Editing a nanobody against an NYN domain-containing protein

The target was an NYN domain-containing protein from Bacteria candidate phyla.

Target sequence: MPKVKKHPTIYAFIDSQNLNLGTNKDIYRGKRRIYQGWKLDFKKFNQYLTDKFRAQKAFLFIGYIKQNRNLYRRLTSYGYTLIFKPTVKDNHGKPKGNVDAELVLHAAKTQYDRYDKAVIVAGDGDYYCLHEFLEKNKKLLKIIIPNRKSESSLLKKFQKYKVFIERDRDKVEFKP

Starting nanobody, numbered sequentially along the chain: EVQLVESGGGLVQAGGSLRLSCVASGITLSTAFVAWYRQPPGNERDWVATIFKEIILYADSVKGRFTVSRDNAKNTLYLQMNSLEPEDTATYYCWDYDTGIWGQGTLVTVSS

Computed backbone of the complex, before any changes:
Amino acid sequence: MPKVKKHPTIYAFIDSQNLNLGTNKDIYRGKRRIYQGWKLDFKKFNQYLTDKFRAQKAFLFIGYIKQNRNLYRRLTSYGYTLIFKPTVKDNHGKPKGNVDAELVLHAAKTQYDRYDKAVIVAGDGDYYCLHEFLEKNKKLLKIIIPNRKSESSLLKKFQKYKVFIERDRDKVEFKP
Amino acid sequence: EVQLVESGGGLVQAGGSLRLSCVASGITLSTAFVAWYRQPPGNERDWVATIFKEIILYADSVKGRFTVSRDNAKNTLYLQMNSLEPEDTATYYCWDYDTGIWGQGTLVTVSS
């Protein structure tokens, strides 16, 4: 019996702010806390992407802040490829959308022909068009939702692609 | 040689609408990664929207009010701006990622 094993090339595209805030931020309804935040371990998270999805590259889209240089070196040492984007605040207070055009550029254009399937790590609805584009072209593997209590209702049509990271919290939580 | 030419700007009352055009030559908009930016008076350029194939992204400040579209036969990008507010006053530019080329811009003034 012939055994054919094909290993699709899997890339992960990660909105670092959405991931970090989604996991570590308390959520309130009025004065009642309905979600208690927890601290993600980014080294364990990269291992998780490799173990669960066989991701060969993990692109982390993150704002550049000079004081955080040691953090960026550490994230690179964990295996992430960092893609820097303008921070939310500059010296003019420019508005910044919730959508990271750099993540879309990389997933849909610059890296598109280098991977077979993508894991998109973000729970907001601003990436809806990217998810739809990737699904239509058979290149969407999974959407990792950082916090199901704050996920966008626009993602309802992608239910079969969702992975809720809190279900694997024991594998990715930072424990001092 | 790549050229982007914006048009359609003007003076409009708050709550009004305008449609901007960006005519491209030297690139094919159907496969280009292109964006609308705006520069309010005395400020830096702010991202407004991006289009690449069927992917369209909007800044939070314009979602639900602005719509990007493209006419591939005319190689033209459009920005339909509805429910305009005085803070939308700016010079609007189209921009091509691969070449880094900007258009000359078209001024939109929204009066109260």
């Amino acid at each position: 019996m012939p055994k054919v094993k094909k290993h699709p090339t899997i890339y992960a595209f990660i909105d670092s702010q959405n991931l970090n805030l989604g996991t570590n931020k308390d959520i309130y309804r009025g004065k009642r806390r309905i979600y208690q935040g927890w601290k993600l371990d980014f080294k364990k998270f990269n291992q998780y992407l490799t173990d669960k999805f066989r991701a060969q590259k993990a692109f982390l889209f993150i704002g550049y802040i000079k004081q955080n240089r040691n953090l960026y070196r550490r994230l690179t040492s964990y295996g992430y490829t960092l893609i820097f984007k303008p921070t939310v605040k500059d010296n003019h207070g420019k508005p910044k959308g919730n959508v990271d055009a750099e993540l879309v550029l990389h997933a849909a254009k610059t890296q598109y022909d280098r991977y077979d399937k993508a894991v998109i790590v973000a729970g907001d609805g601003d990436y809806y068009c990217l998810h739809e584009f990737l699904e239509k072209n058979k290149k969407l593997l999974k959407i990792i939702i950082p916090n199901r209590k704050s996920e966008s209702s626009l993602l309802k049509k992608f239910q079969k692609y969702k992975v809720f990271i809190e279900r694997d919290r024991d594998k990715v939580e930072f424990k001092p | 040689e790549v050229q982007l030419v914006e048009s359609g700007g003007g003076l409009v009352q708050a709550g009004g609408s305008l449609r901007l055009s960006c005519v491209a030559s030297g690139i094919t908009l159907s496969t280009a990664f292109v964006a609308w930016y705006r520069q309010p008076p005395g400020n830096e350029r702010d991202w407004v929207a991006t289009i690449f194939k069927e992917i369209i992204l909007y800044a939070d400040s314009v979602k639900g009010r602005f719509t990007v579209s493209r006419d591939n036969a005319k190689n033209t990008l459009y920005l339909q701006m509805n429910s305009l507010e005085p803070e939308d006053t700016a010079t609007y530019y189209c921009w091509d990622y691969d070449t880094g080329i900007w258009g000359q811009g078209t001024l939109v003034t929204v009066s109260s």

All structures and binding outcomes here rest on computed models of the interface rather than on measurement.

The first design combined F52Y and L57F in the binder's CDR2. Phe52 had rested against the target's Ala108 and Lys109, and Leu57 against its Ala101 and Val104. The edits left the predicted hold looser than that of the starting design, which remained the running best. Both new rings kept those partners, and Phe57 also reached target Val99, so the contacts did not explain the loss.

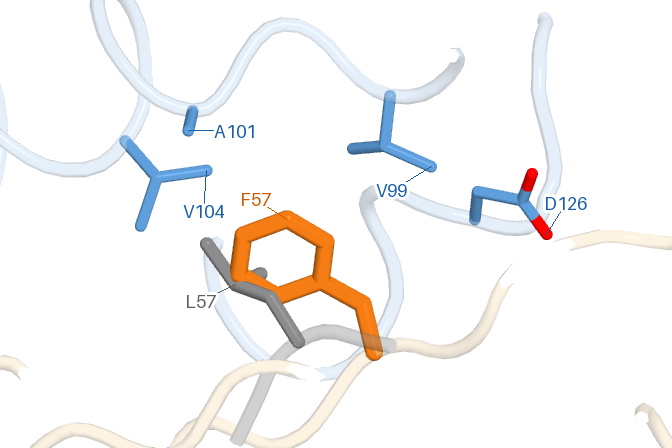
L57F near target Val99, Ala101 and Val104, with the old side chain gray, the new one orange and target residues blue. Each close-up shows one of several predicted models, with close polar atoms joined by dashes; a bond that most other predictions lack is treated as absent in the text.

L57M alone replaced the same leucine beside target Ala101 and Val104. This binder was predicted to stick worse than the running best. Met57 traded Ala101 for target Asp100, and binder Ile55 lost target Leu130, suggesting a poorer hydrophobic fit in this setting.

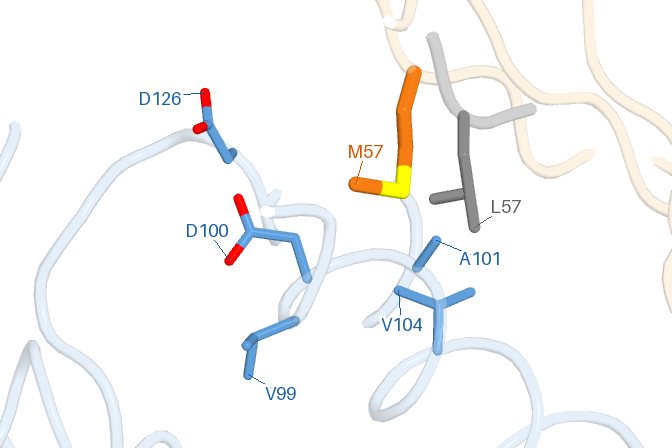
L57M near target Asp100, Ala101 and Val104.

K53R changed a lysine lying against target Phe133. Predicted affinity decreased. Arginine kept the charge and the contact, and binder Tyr97 picked up target Lys94, leaving no evident cause for the drop.

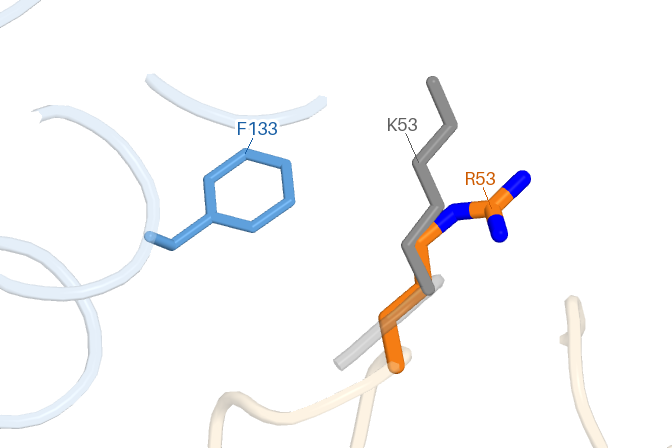
K53R beside target Phe133.

F52W enlarged the ring that met target Ala108 and Lys109. The computed verdict was a large loss. The binder could not be placed reliably, so its contacts were unknown; perhaps the site had little room beyond a phenylalanine.

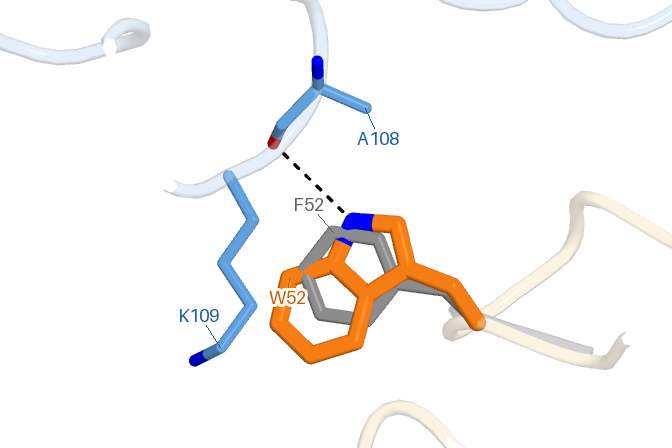
F52W beside target Ala108 and Lys109.

The next design paired T50L with L57M. Binder Thr50 had only grazed target Ala101, while Leu57 touched both Ala101 and Val104. In the model, it associated about as readily as the running best and was not kept. The binder shifted, with Leu50 settling on target Ala101 and Met57 on target Asp100, Val104, Asp126 and Tyr127. Since L57M alone had hurt, T50L probably offset its cost.

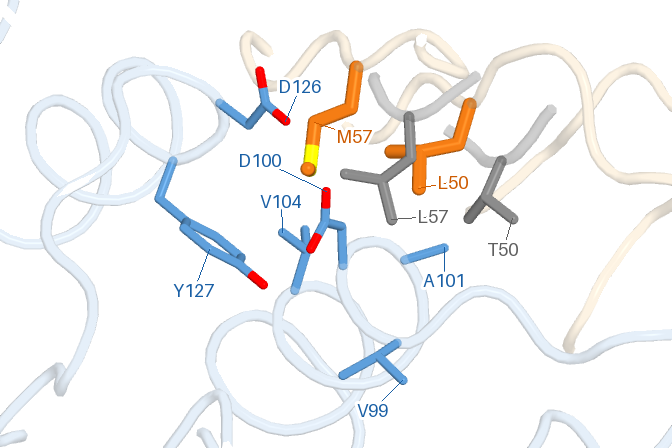
T50L and L57M near target Ala101, Val104, Asp126 and Tyr127.

I55L altered a side chain nestled among target Val104, Cys129, Leu130 and Phe133. It loosened the predicted hold. Leu55 no longer reached Val104. Leucine and isoleucine are the same size but branch differently, so shape probably mattered here.

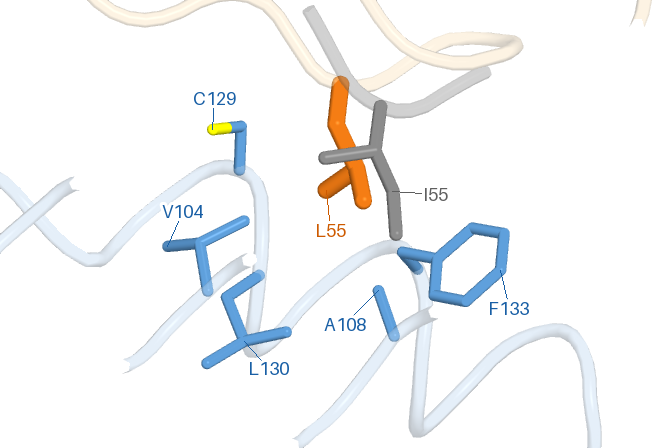
I55L among target Val104, Cys129, Leu130 and Phe133.

F33I and E54Y came together. Phe33, in CDR1, had touched target Leu105 and Lys109, while binder Glu54 lay on target Phe133 and formed a salt bridge with Lys136. The variant was expected to stick far worse than the running best. No dependable binding arrangement emerged, and the effects of removing a ring and replacing an acid could not be separated.

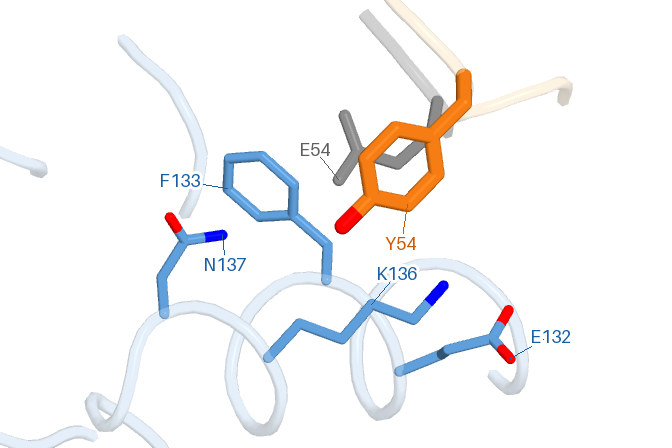
E54Y near target Glu132, Phe133, Lys136 and Asn137.

Y97F and D98Q changed CDR3, where Tyr97 leaned on target Leu105 and Asp98 paired with target Lys109. Modelled affinity fell sharply, and the binder's placement became uncertain. Neutral glutamine cannot form a salt bridge, a plausible cause, although neither edit was tried alone.

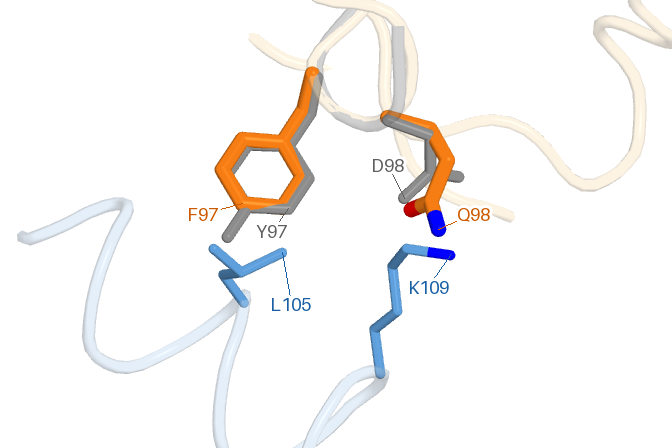
Y97F and D98Q laid onto the earlier pose, beside target Leu105 and Lys109.

A59V enlarged a CDR2 residue with no consistent target contact. The prediction was essentially no change in binding, and the edit was set aside. Valine found no steady partner either, which probably explained its small effect.

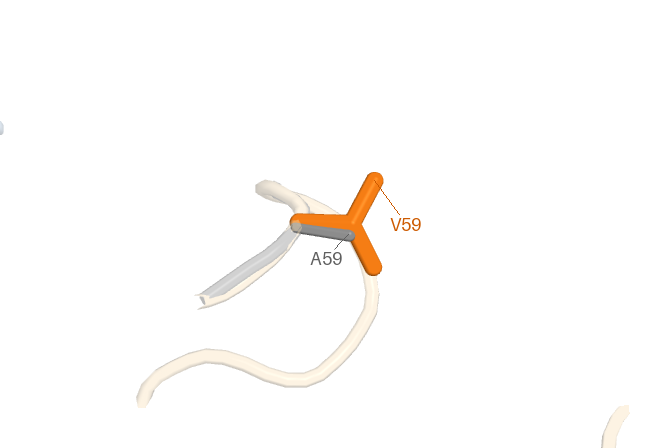
A59V with the old binder laid onto the new pose and no target residue close enough to draw.

I55F and Y97N changed the isoleucine in the target's hydrophobic patch around Leu130 and Phe133, and the tyrosine on target Leu105. This design was predicted to associate far less readily than the running best. It gave no trustworthy pose. The new ring may have crowded the patch, but either edit could have been responsible.

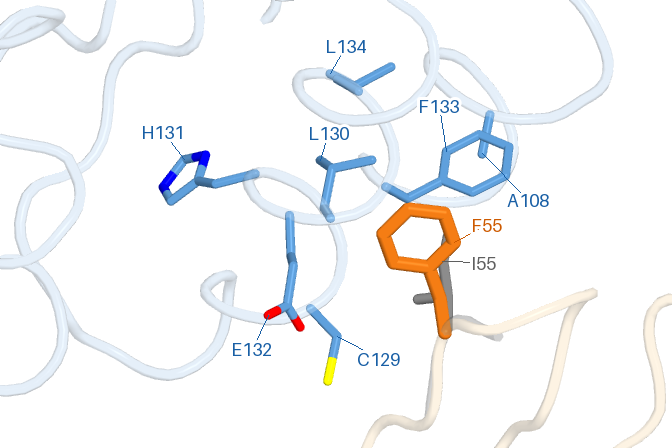
I55F laid onto the earlier pose, near target Cys129, Leu130 and Phe133.

A32S added a hydroxyl to a CDR1 residue lacking a steady partner. The predicted hold stayed about as it was, and alanine was retained. Ser32 made no lasting contact either. Binder Glu54 lost its salt bridge to target Lys136, hinting that this pair contributed little.

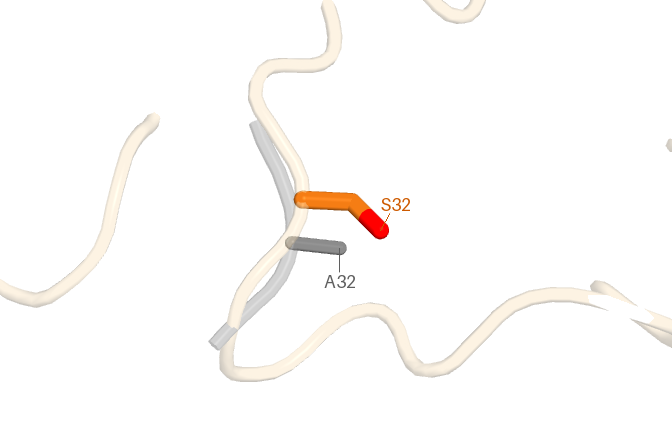
A32S, with no target residue close enough to draw.

T50L was then tried alone, replacing the threonine that brushed target Ala101. This binder was predicted to stick better and became the running best. Leu50 packed against Ala101, while binder Asp46 gained a salt bridge to target Lys96, Leu57 reached target Asp126, and Tyr97 reached target Thr110. The longer, nonpolar side chain probably filled space that threonine had left open over a hydrophobic surface.

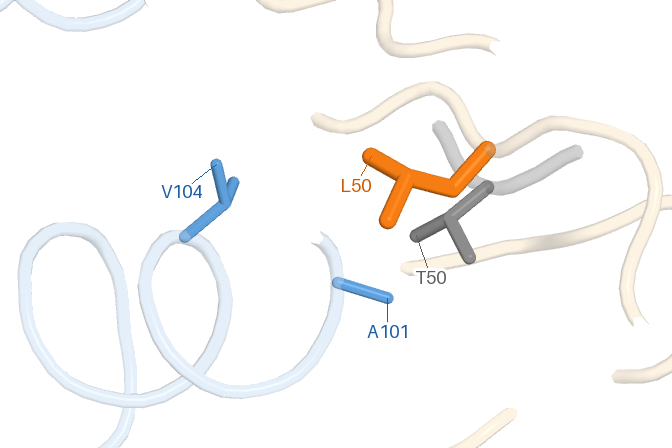
T50L beside target Ala101 and Val104.

On this Leu50 background, F33I removed the ring lying on target Leu105 and Lys109. Computed affinity decreased. Ile33 kept both partners, but the binder moved: its Trp47 and Leu50 left target Ala101, Leu50 met target Leu105 instead, and Ile55 lost target Leu130. The ring apparently helped seat the surrounding residues.

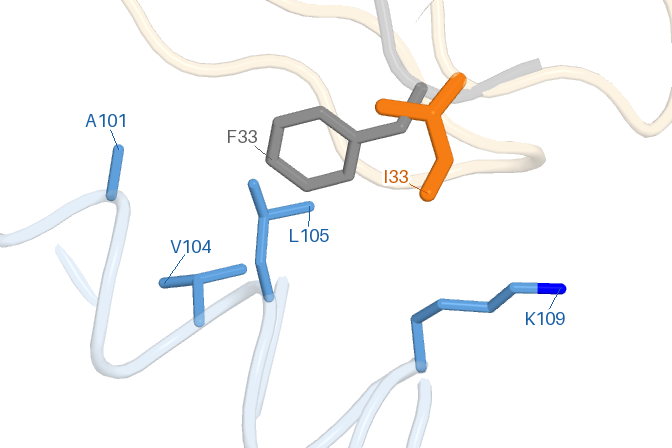
F33I near target Ala101, Leu105 and Lys109.

Y97G removed a side chain that now touched target Leu105, Lys109 and Thr110. The prediction was a gain in binding, and Y97G joined T50L in the running best. Gly97 scarcely reached Leu105, but the binder resettled. Its Thr31 made a backbone hydrogen bond to target Lys109, Phe33 exchanged target Lys109 for Val104, and Trp47 met target Val99, although Ile55 lost target Cys129 and Leu57 lost target Asp100. Less bulk or a more flexible loop may have allowed a better overall fit.

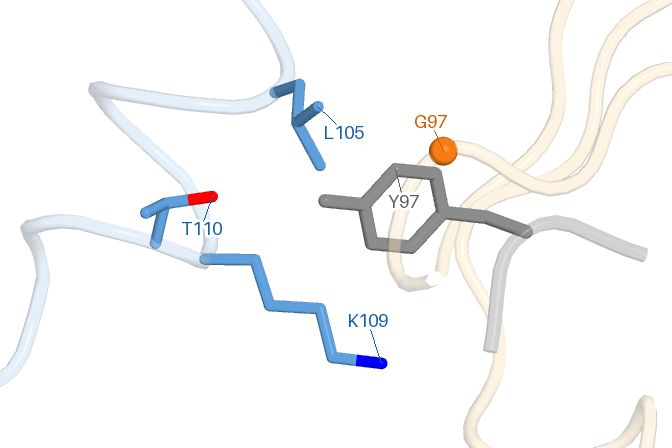
Y97G near target Leu105, Lys109 and Thr110.

W95M replaced a CDR3 tryptophan resting on target Glu102. The modelled variant associated less readily than the running best. Met95 held no steady contact, probably because its slender chain could not cover the surface the broad ring had reached.

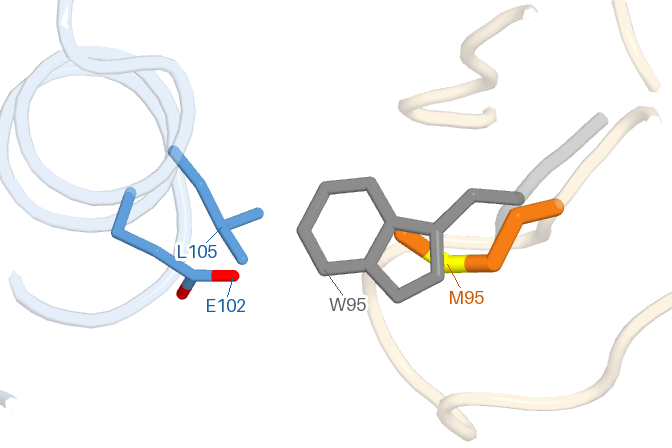
W95M near target Glu102 and Leu105.

L57M returned alongside G100K. Binder Leu57 now touched target Val99, Val104 and Cys129, while Gly100 in CDR3 had no regular partner. The edits tightened the predicted hold, and both were carried forward. Met57 kept leucine's contacts and added target Tyr127, and Lys100 formed a salt bridge with target Glu102. Given methionine's earlier showing, the charge pair seemed the likelier help, but the pose had since changed and neither edit was isolated on this background.

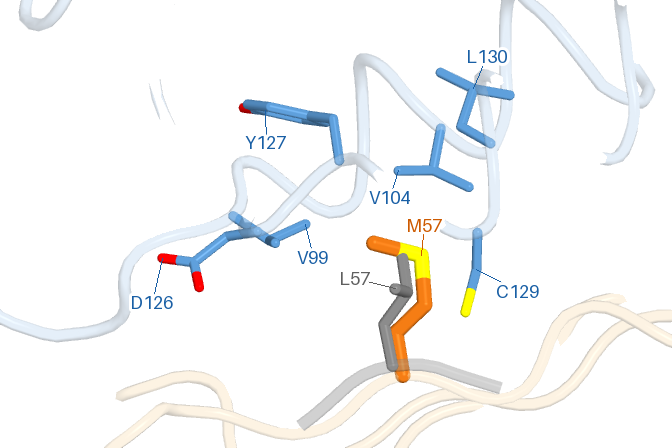
L57M among target Val99, Val104, Tyr127 and Cys129.

A32D put an acid where the binder's alanine now just skimmed target Lys109. This binder was predicted to stick far worse than the running best, and no reliable complex was obtained to show why. Serine had been tolerated earlier, so aspartate's charge or extra size may have disturbed CDR1, despite the nearby lysine.

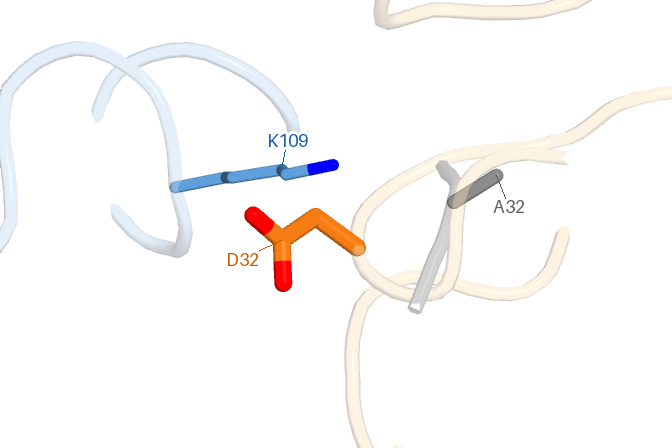
A32D laid onto the earlier pose, beside target Lys109.

I55A and I56T shortened neighbouring binder residues: Ile55 had pressed on target Phe133, and Ile56 had lightly touched target Cys129. Predicted affinity dropped steeply. Ala55 hardly reached Phe133, and Thr56 stayed marginal. Binder Glu44, Leu50 and Glu54 lost target Lys89, Ala101 and Phe133, respectively, though Tyr37 and Met57 gained target Ala101 and Leu130. Lost hydrophobic bulk at position 55 was a plausible cause, but I56T could have contributed.

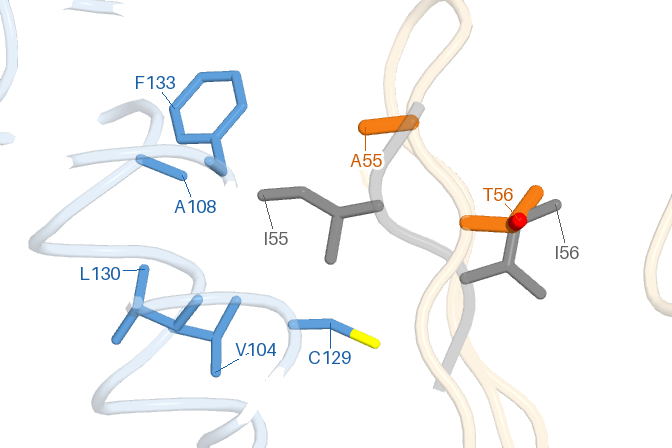
I55A and I56T near target Cys129, Leu130 and Phe133.

The best design overall carried T50L, L57M, Y97G and G100K, and was predicted to bind far better than the start, with a confidently modelled interface.

Final sequence: EVQLVESGGGLVQAGGSLRLSCVASGITLSTAFVAWYRQPPGNERDWVALIFKEIIMYADSVKGRFTVSRDNAKNTLYLQMNSLEPEDTATYYCWDGDTKIWGQGTLVTVSS

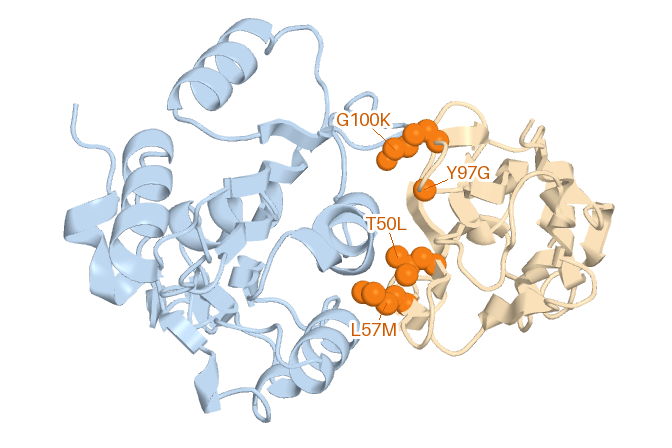
The whole final complex, with the target pale blue, the binder pale orange and the changed side chains as orange spheres.

The predictions favored a closely fitted hydrophobic surface over the target's helical residues Ala101, Val104, Leu105, Ala108 and Phe133. On the binder, that meant phenylalanine at 33 and 52, leucine at 50 and isoleucine at 55, supported by Trp47 and, on target Pro86 and Glu102, by Trp95. Glycine was preferred to tyrosine at 97, while methionine at 57 appeared in an improvement only alongside G100K. Around this core, the favored design paired binder Asp46, Lys63, Asp98 and Lys100 with target Lys96, Asp126, Lys109 and Glu102, respectively.

The predictions argued against tryptophan at binder position 52, arginine at 53, aspartate at 32, reshaping Ile55, or removing the rings at 33 and 95. Neutralizing Asp98 also looked risky, though that evidence came from a paired edit.